Sequence edits in a minibinder against a Bacillales folate enzyme

The target is methenyltetrahydrofolate cyclohydrolase/5,10-methylenetetrahydrofolate dehydrogenase (NADP+) from Bacillales.

Target sequence: MLFLIRATVHQQNLSNEELWTLWENEITIAKKAMESGKIISAYKVAGSKEVVLIYQADSHDELDRVFTAQLPLADYLTINEMTPIRPYLDFAEDVINRWGKKHNKNN

Starting binder sequence: GHAATVARLRARTPRMNFEEASDAIVEAFIILLDLQPEHPKAGGEEREEIERLQEATYELFDALHARRREATREKRARQQ

Structure prediction before any mutation:
Amino acid sequence: MLFLIRATVHQQNLSNEELWTLWENEITIAKKAMESGKIISAYKVAGSKEVVLIYQADSHDELDRVFTAQLPLADYLTINEMTPIRPYLDFAEDVINRWGKKHNKNN
Amino acid sequence: GHAATVARLRARTPRMNFEEASDAIVEAFIILLDLQPEHPKAGGEEREEIERLQEATYELFDALHARRREATREKRARQQ
């Protein structure tokens, strides 16, 4: 399942160096997650401490676990958006086939 | 392998400082990523072992984050 995630990183009581060190740890994970297909794409919002990404989750439990409990920055994140999405072309195919109800007249 | 690493990190957790716990969180996350993709036709024993390792890794995450919060409180108490 794909989700659009928009998150804000809060420095809270961290020093600047502590923040960047934790974010380096997060970046290490993000690179591995991109290689494994758990992150489809990720973007840093220029000029703010926000991140936008497309995440491949197997369940809602995974989303909670990863984004609220497991990430290096978990204690320093606000999840501003977590929106279910699907590939547009999969939706397009469903429309063309009426979700499997359309008889193929051109076979 | 991964089971030995999880057990080692879990045993060390009570003595970790903030930076050590943060580094261990990265190690634990990489282990979880390496357990994917799961083998769709893995036999019952292999699947059960993977699931046990995943559960142990989740418990490790809970311990690491709890320890890191504790380490933060200890540091702040010394600064006051």

All structures and binding outcomes here are computational estimates, and none has been measured.

The first candidate, H65K/R76V, is predicted to weaken binding greatly. In the starting binder, H65 on helix 3 rests against target A69 and Q70 and hydrogen bonds to their backbone, while binder R76 touches target N13. The edited binder cannot be placed reliably, so its contacts are unknown. A charged lysine may suit that uncharged patch poorly, but the loss of the arginine could also be responsible. Neither edit is kept.

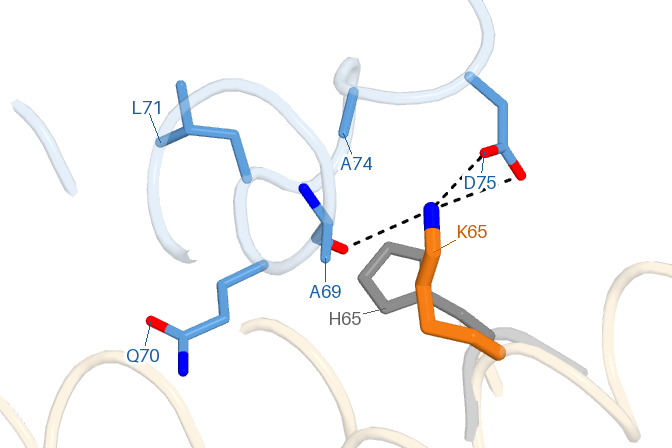
H65K beside target A69, Q70 and L71, with the old side chain in gray, the new one in orange and target residues in blue. These views use one predicted model apiece and draw its polar contacts as dashes; the text follows the consensus of the predictions, so the two can differ.

F18G/K75Q is predicted to be harmless. Binder F18 on helix 2 gives up a hydrophobic contact with target L22, and binder K75 loses its salt bridge to target E18. Neither replacement makes a lasting contact, which suggests that these interactions contribute little. With nothing gained, the starting sequence remains the best design so far.

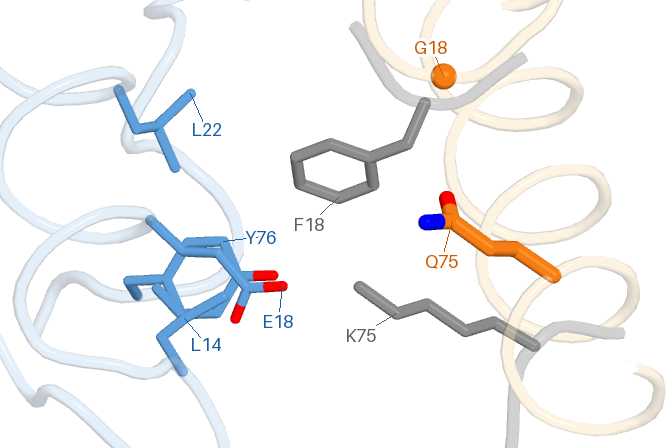
F18G and K75Q with target L14, E18, L22 and Y76.

K75Y is expected to hurt, and it is dropped. It also removes the salt bridge to target E18, and no dependable bound structure emerges. Since the candidate with glutamine here tolerates losing that bridge, the bulky aromatic ring is a likelier problem than the missing charge.

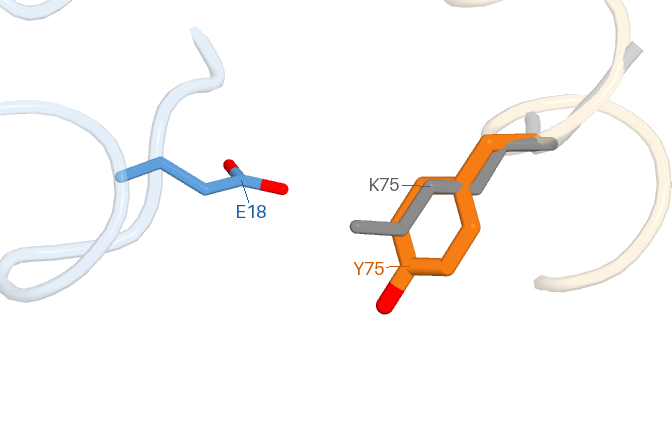
K75Y next to target E18.

I30D is predicted to leave binding about the same. Binder I30 lies against target K32, and aspartate keeps that contact while adding a salt bridge. Meanwhile, binder L33 loses touch with target A33 and K38. The new charge pair may simply offset the lost packing, and isoleucine stays.

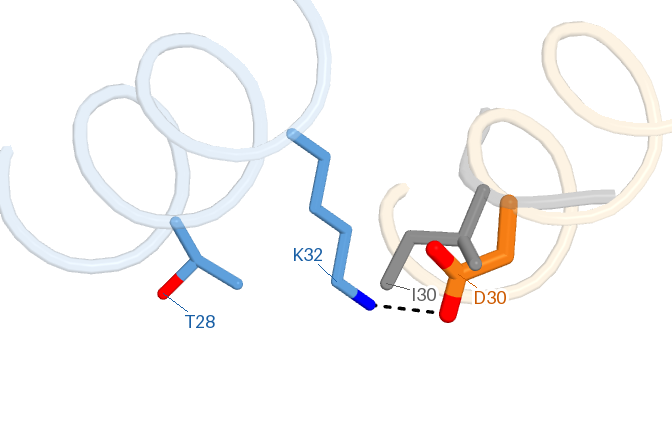
I30D alongside target T28 and K32.

With F18E, the expected effect is neutral. The ring's contact with target L22 disappears, and the new glutamate sits near target E18, another negative charge. Tolerance of both glycine and a potentially repulsive acid suggests that little depends on binder position 18. The edit is not carried forward.

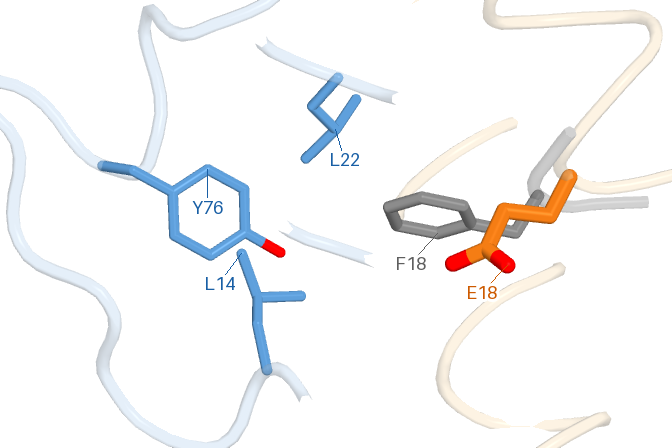
F18E with target L14, L22 and Y76.

E49R/H65M is predicted to strengthen binding. Binder position 49 has no persistent contact with the target as either residue. At binder position 65, methionine still lies against target A69 and Q70 but gives up histidine's backbone hydrogen bonds. A flexible, nonpolar side chain may fit here at a lower cost in shed water, although E49R could contribute through overall charge or helix stability. The pair becomes part of the best design so far.

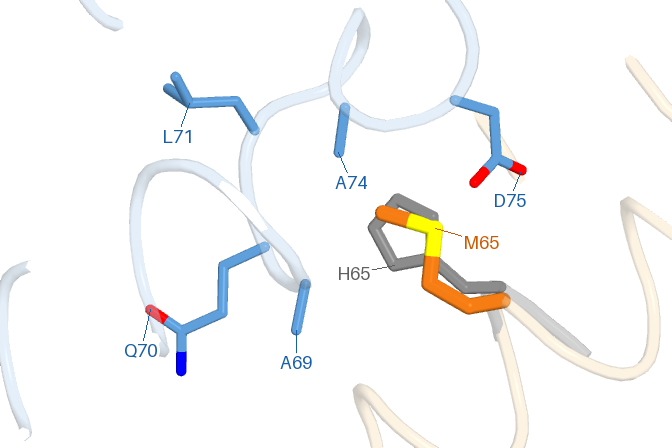
H65M beside target A69, Q70, L71, A74 and D75.

The Y58R candidate is expected to be a weaker binder than that design. Binder Y58 on helix 3 leans against target R65. Arginine still reaches that residue, but it brings a positive charge close to another. Repulsion in place of a favorable aromatic contact is a plausible cause, and tyrosine is retained.

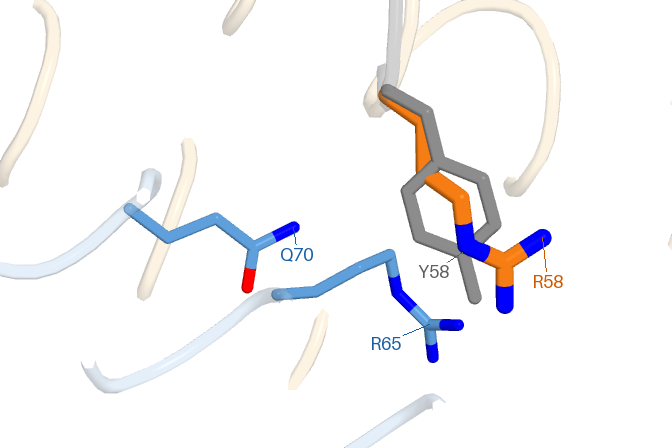
Y58R near target R65 and Q70.

S22Y/F61Y is predicted to diminish binding sharply and is discarded. Before the edits, binder S22 only grazes target L22 and N25, and binder F61 sits against target Q70. Afterward, the complex is too uncertain to interpret. Tyrosine might be too large for the space around serine, or the added hydroxyl at binder position 61 might be unwelcome, and this pair cannot distinguish the two.

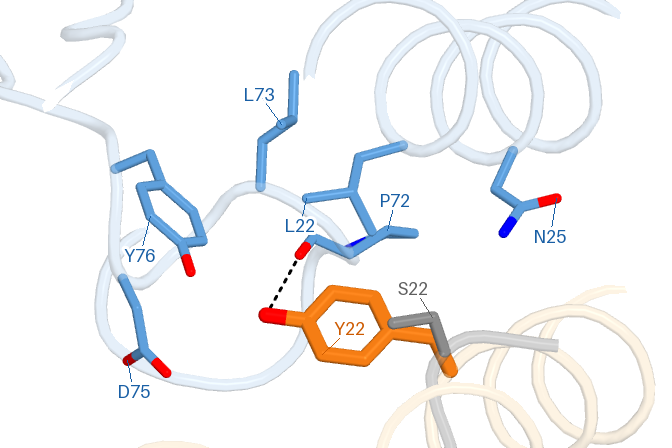
S22Y among target L22, N25, P72 and Y76.

I25L/F29D is predicted to be very harmful. Leucine preserves the contact of binder I25 with target P72. Binder F29 nestles among target I29, V66, Q70 and L71, whereas aspartate reaches only I29 and Q70. Binder M65 also loses target Q70, and binder R68 loses its salt bridge to target D75. New contacts from binder D34 to target K32 and from binder F61 to target L71 apparently do not compensate. Placing a charge in a largely hydrophobic site is the likely cost, though the edits are not separated here. Both are set aside.

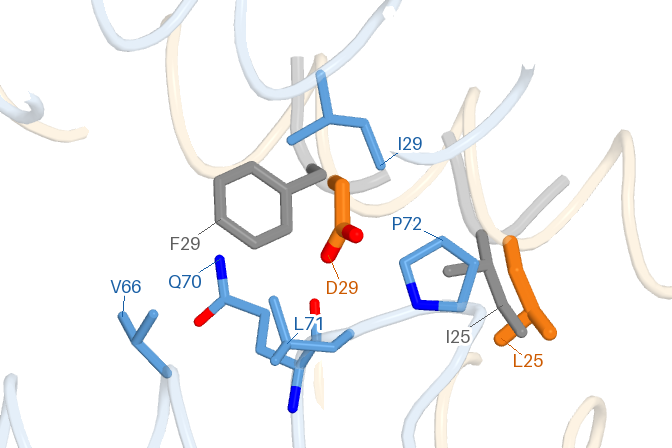
F29D and I25L with target I29, V66, Q70, L71 and P72.

Q36E/M65Y is expected neither to help nor to hurt. Binder Q36 touches target K38, and glutamate adds a salt bridge there while approaching the acidic target residues D58 and E62. Tyrosine keeps methionine's contacts, reaches target A74 and hydrogen bonds to the backbone of target Q70 and L71. Binder D23 also gains a hydrogen bond to target N25. Repulsion and the cost of burying polar groups may cancel these gains, and the best design so far is unchanged.

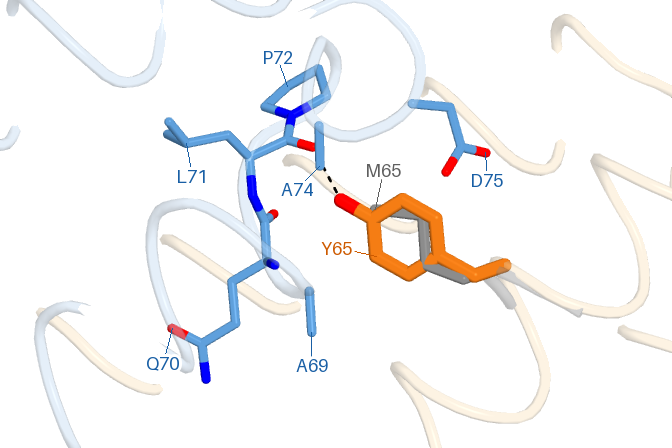
M65Y against target A69, Q70, L71 and A74.

Q36V is predicted to be harmless but offers no advantage, so it is not adopted. Valine touches target K38 as glutamine does, while binder I30 slips away from target K32. Binder position 36 does not appear to need a polar side chain.

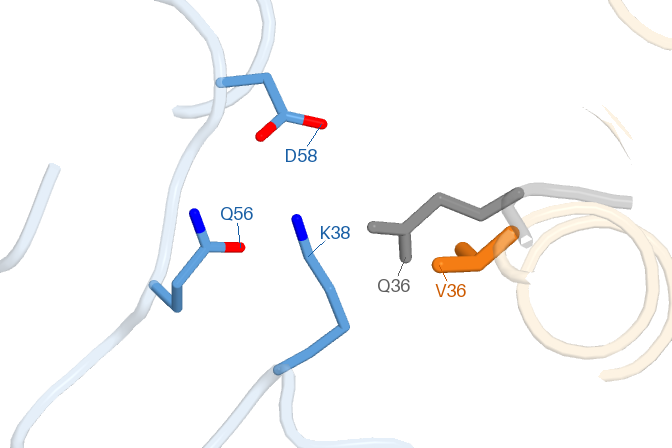
Q36V near target K38, Q56 and D58.

Q36E/Y58Q is predicted to weaken binding and is not kept. This time binder E36 leaves target K38 for a salt bridge with target R65, still close to the negative charge of target E62. Binder Q58 trades tyrosine's contact with target R65 for a hydrogen bond to target Q70. Binder F18 and D23 gain contacts, but binder F29 loses target V66 and L71, and binder M65 loses target Q70. Because Q36E is tolerated in an earlier pair, suspicion falls on Y58Q.

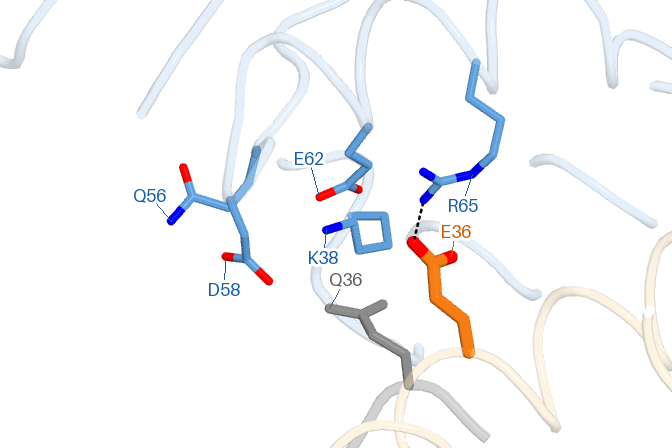
Q36E with target K38, D58, E62 and R65.

On its own, Y58Q is also expected to hurt. The glutamine touches and hydrogen bonds to target Q70, abandoning target R65. Binder F29 again loses target V66 and L71, now meeting target P72, and binder Q36 parts from target K38. With arginine and glutamine both faring worse, the tyrosine ring probably matters, perhaps by helping to seat the neighboring residues. Binder Y58 stays.

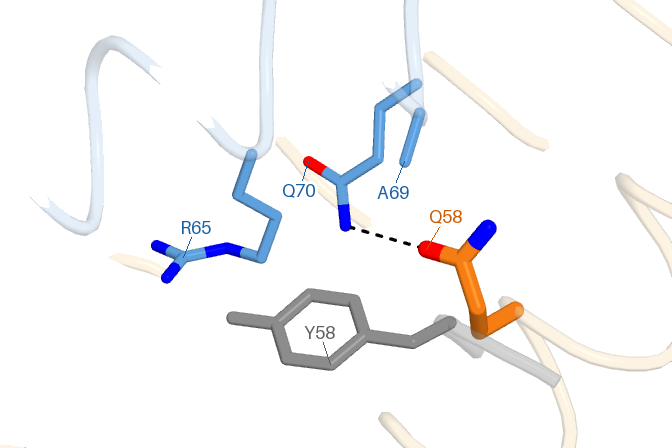
Y58Q beside target R65, A69 and Q70.

F29S/F61Y is predicted to diminish binding. Of the target residues around binder F29, serine reaches only I29. Binder Y61 keeps the contact with target Q70, adding a hydrogen bond to its backbone and a contact with target A69. Target Q70 also gains binder Y58 as a neighbor and loses binder M65. Serine may leave too much of its site empty, but F61Y appears in another unfavorable pair and could share the blame. Neither edit carries forward.

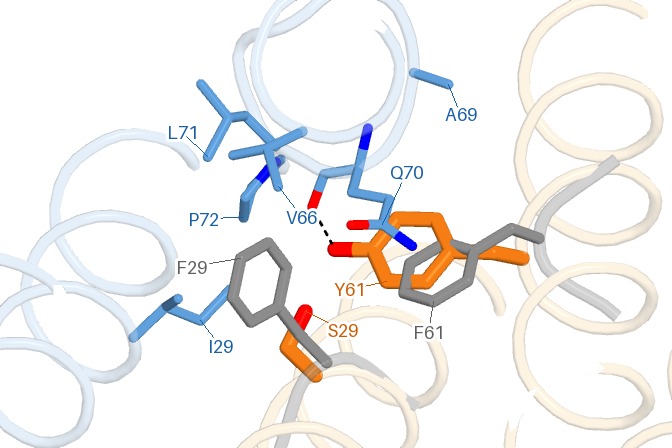
F29S and F61Y among target I29, V66, A69, Q70 and L71.

I25L alone is predicted to boost binding, and it joins E49R/H65M in the best design so far. Isoleucine rests against target P72, while leucine only brushes target I29, Q70 and P72. Binder D23 gains its hydrogen bond to target N25, but that bond also appears in candidates that do not improve, so the contacts do not really explain the gain. The result does point to F29D as the damaging half of I25L/F29D.

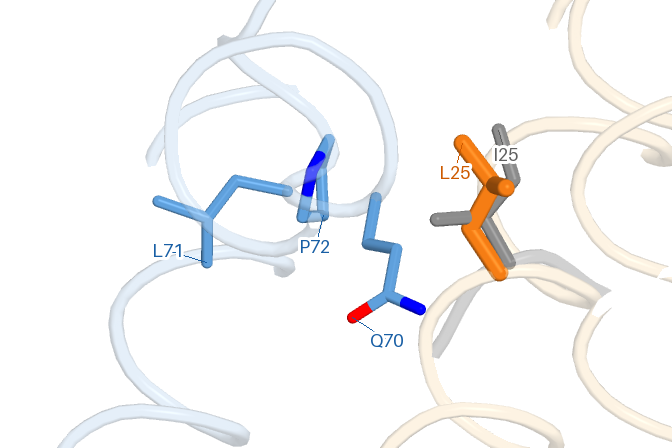
I25L next to target Q70, L71 and P72.

T72L is expected to help and is carried forward. Binder T72 on helix 3 makes glancing contact with target N13 and Y76, and leucine extends that light contact to target L14 and E18. Nearby, binder R76 gains a hydrogen bond to the backbone of target N13 and a salt bridge to target E18. Binder Q36 adds a hydrogen bond to target K38, while binder F18 loses target Y76. Leucine favors helices more than threonine does, so it may steady this stretch and help position the arginine.

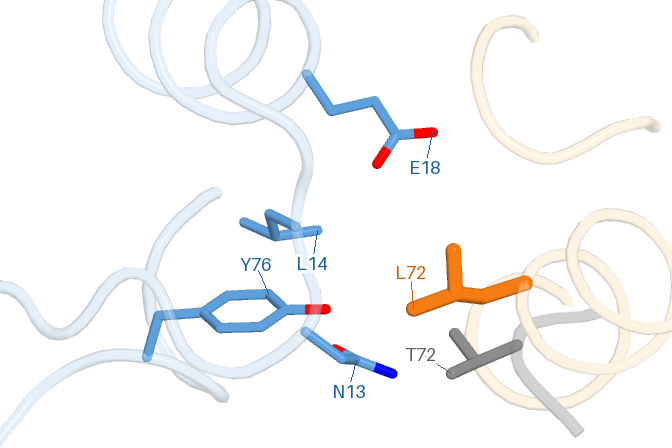
T72L with target N13, L14, E18 and Y76.

The F29N/Q36S candidate is expected to be a stronger binder than the best design so far, and both edits are kept. Asparagine gives up the ring's contacts with target V66 and L71, but stays against target I29 and Q70 and hydrogen bonds to the backbone of Q70. Serine loses glutamine's hydrogen bonds to target K38 and D58 and only skims them. Binder M65 shifts from target Q70 to A69. Asparagine may succeed because it is neutral and can donate a hydrogen bond, unlike aspartate, and reaches farther than serine. Neither edit is tested alone, however, so the credit belongs to the pair.

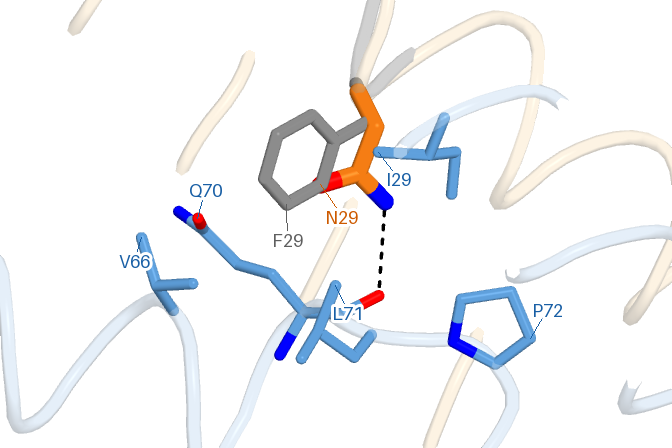
F29N among target I29, V66, Q70, L71 and P72.

The best design overall carries I25L/F29N/Q36S/E49R/H65M/T72L. It has a confidently modelled interface and is predicted to bind far more strongly than the starting sequence.

Final binder sequence: GHAATVARLRARTPRMNFEEASDALVEANIILLDLSPEHPKAGGEERERIERLQEATYELFDALMARRREALREKRARQQ

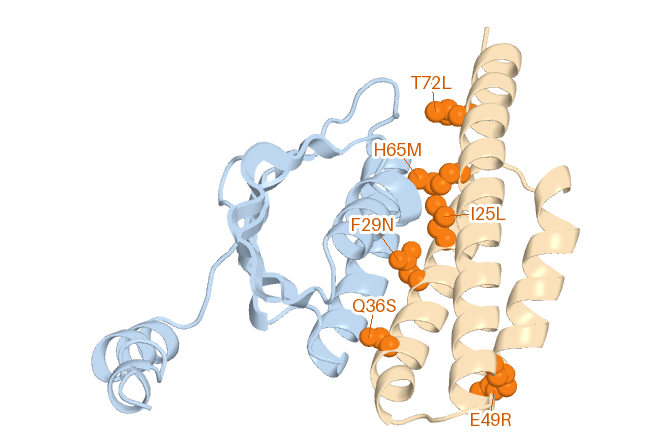
The whole final complex, with the target in pale blue, the binder in pale orange and side chains that differ from the start as orange spheres.

The predictions favor a binder that meets the target stretch from A69 to P72 mostly with uncharged side chains. On the binder, that means leucine at 25, phenylalanine at 61, methionine at 65 (favored together with R49) and asparagine at 29 (favored together with S36). Phenylalanine at 29 and tyrosine at 65 also appear workable. Tyrosine is preferred at binder position 58, against target R65, and leucine at binder position 72.

In the final model, binder V26, I30 and L33 lay nonpolar side chains along the target helix bearing I29 and K32. Binder R68 and R69 pair with target D75, and binder K75 and R76 pair with target E18, although most of these residues are not tested individually. Binder positions 18, 30 and 36 look tolerant. The predictions argue against aspartate at binder position 29, arginine or glutamine at 58 and tyrosine at 75, as well as the pairs H65K/R76V, S22Y/F61Y and F29S/F61Y.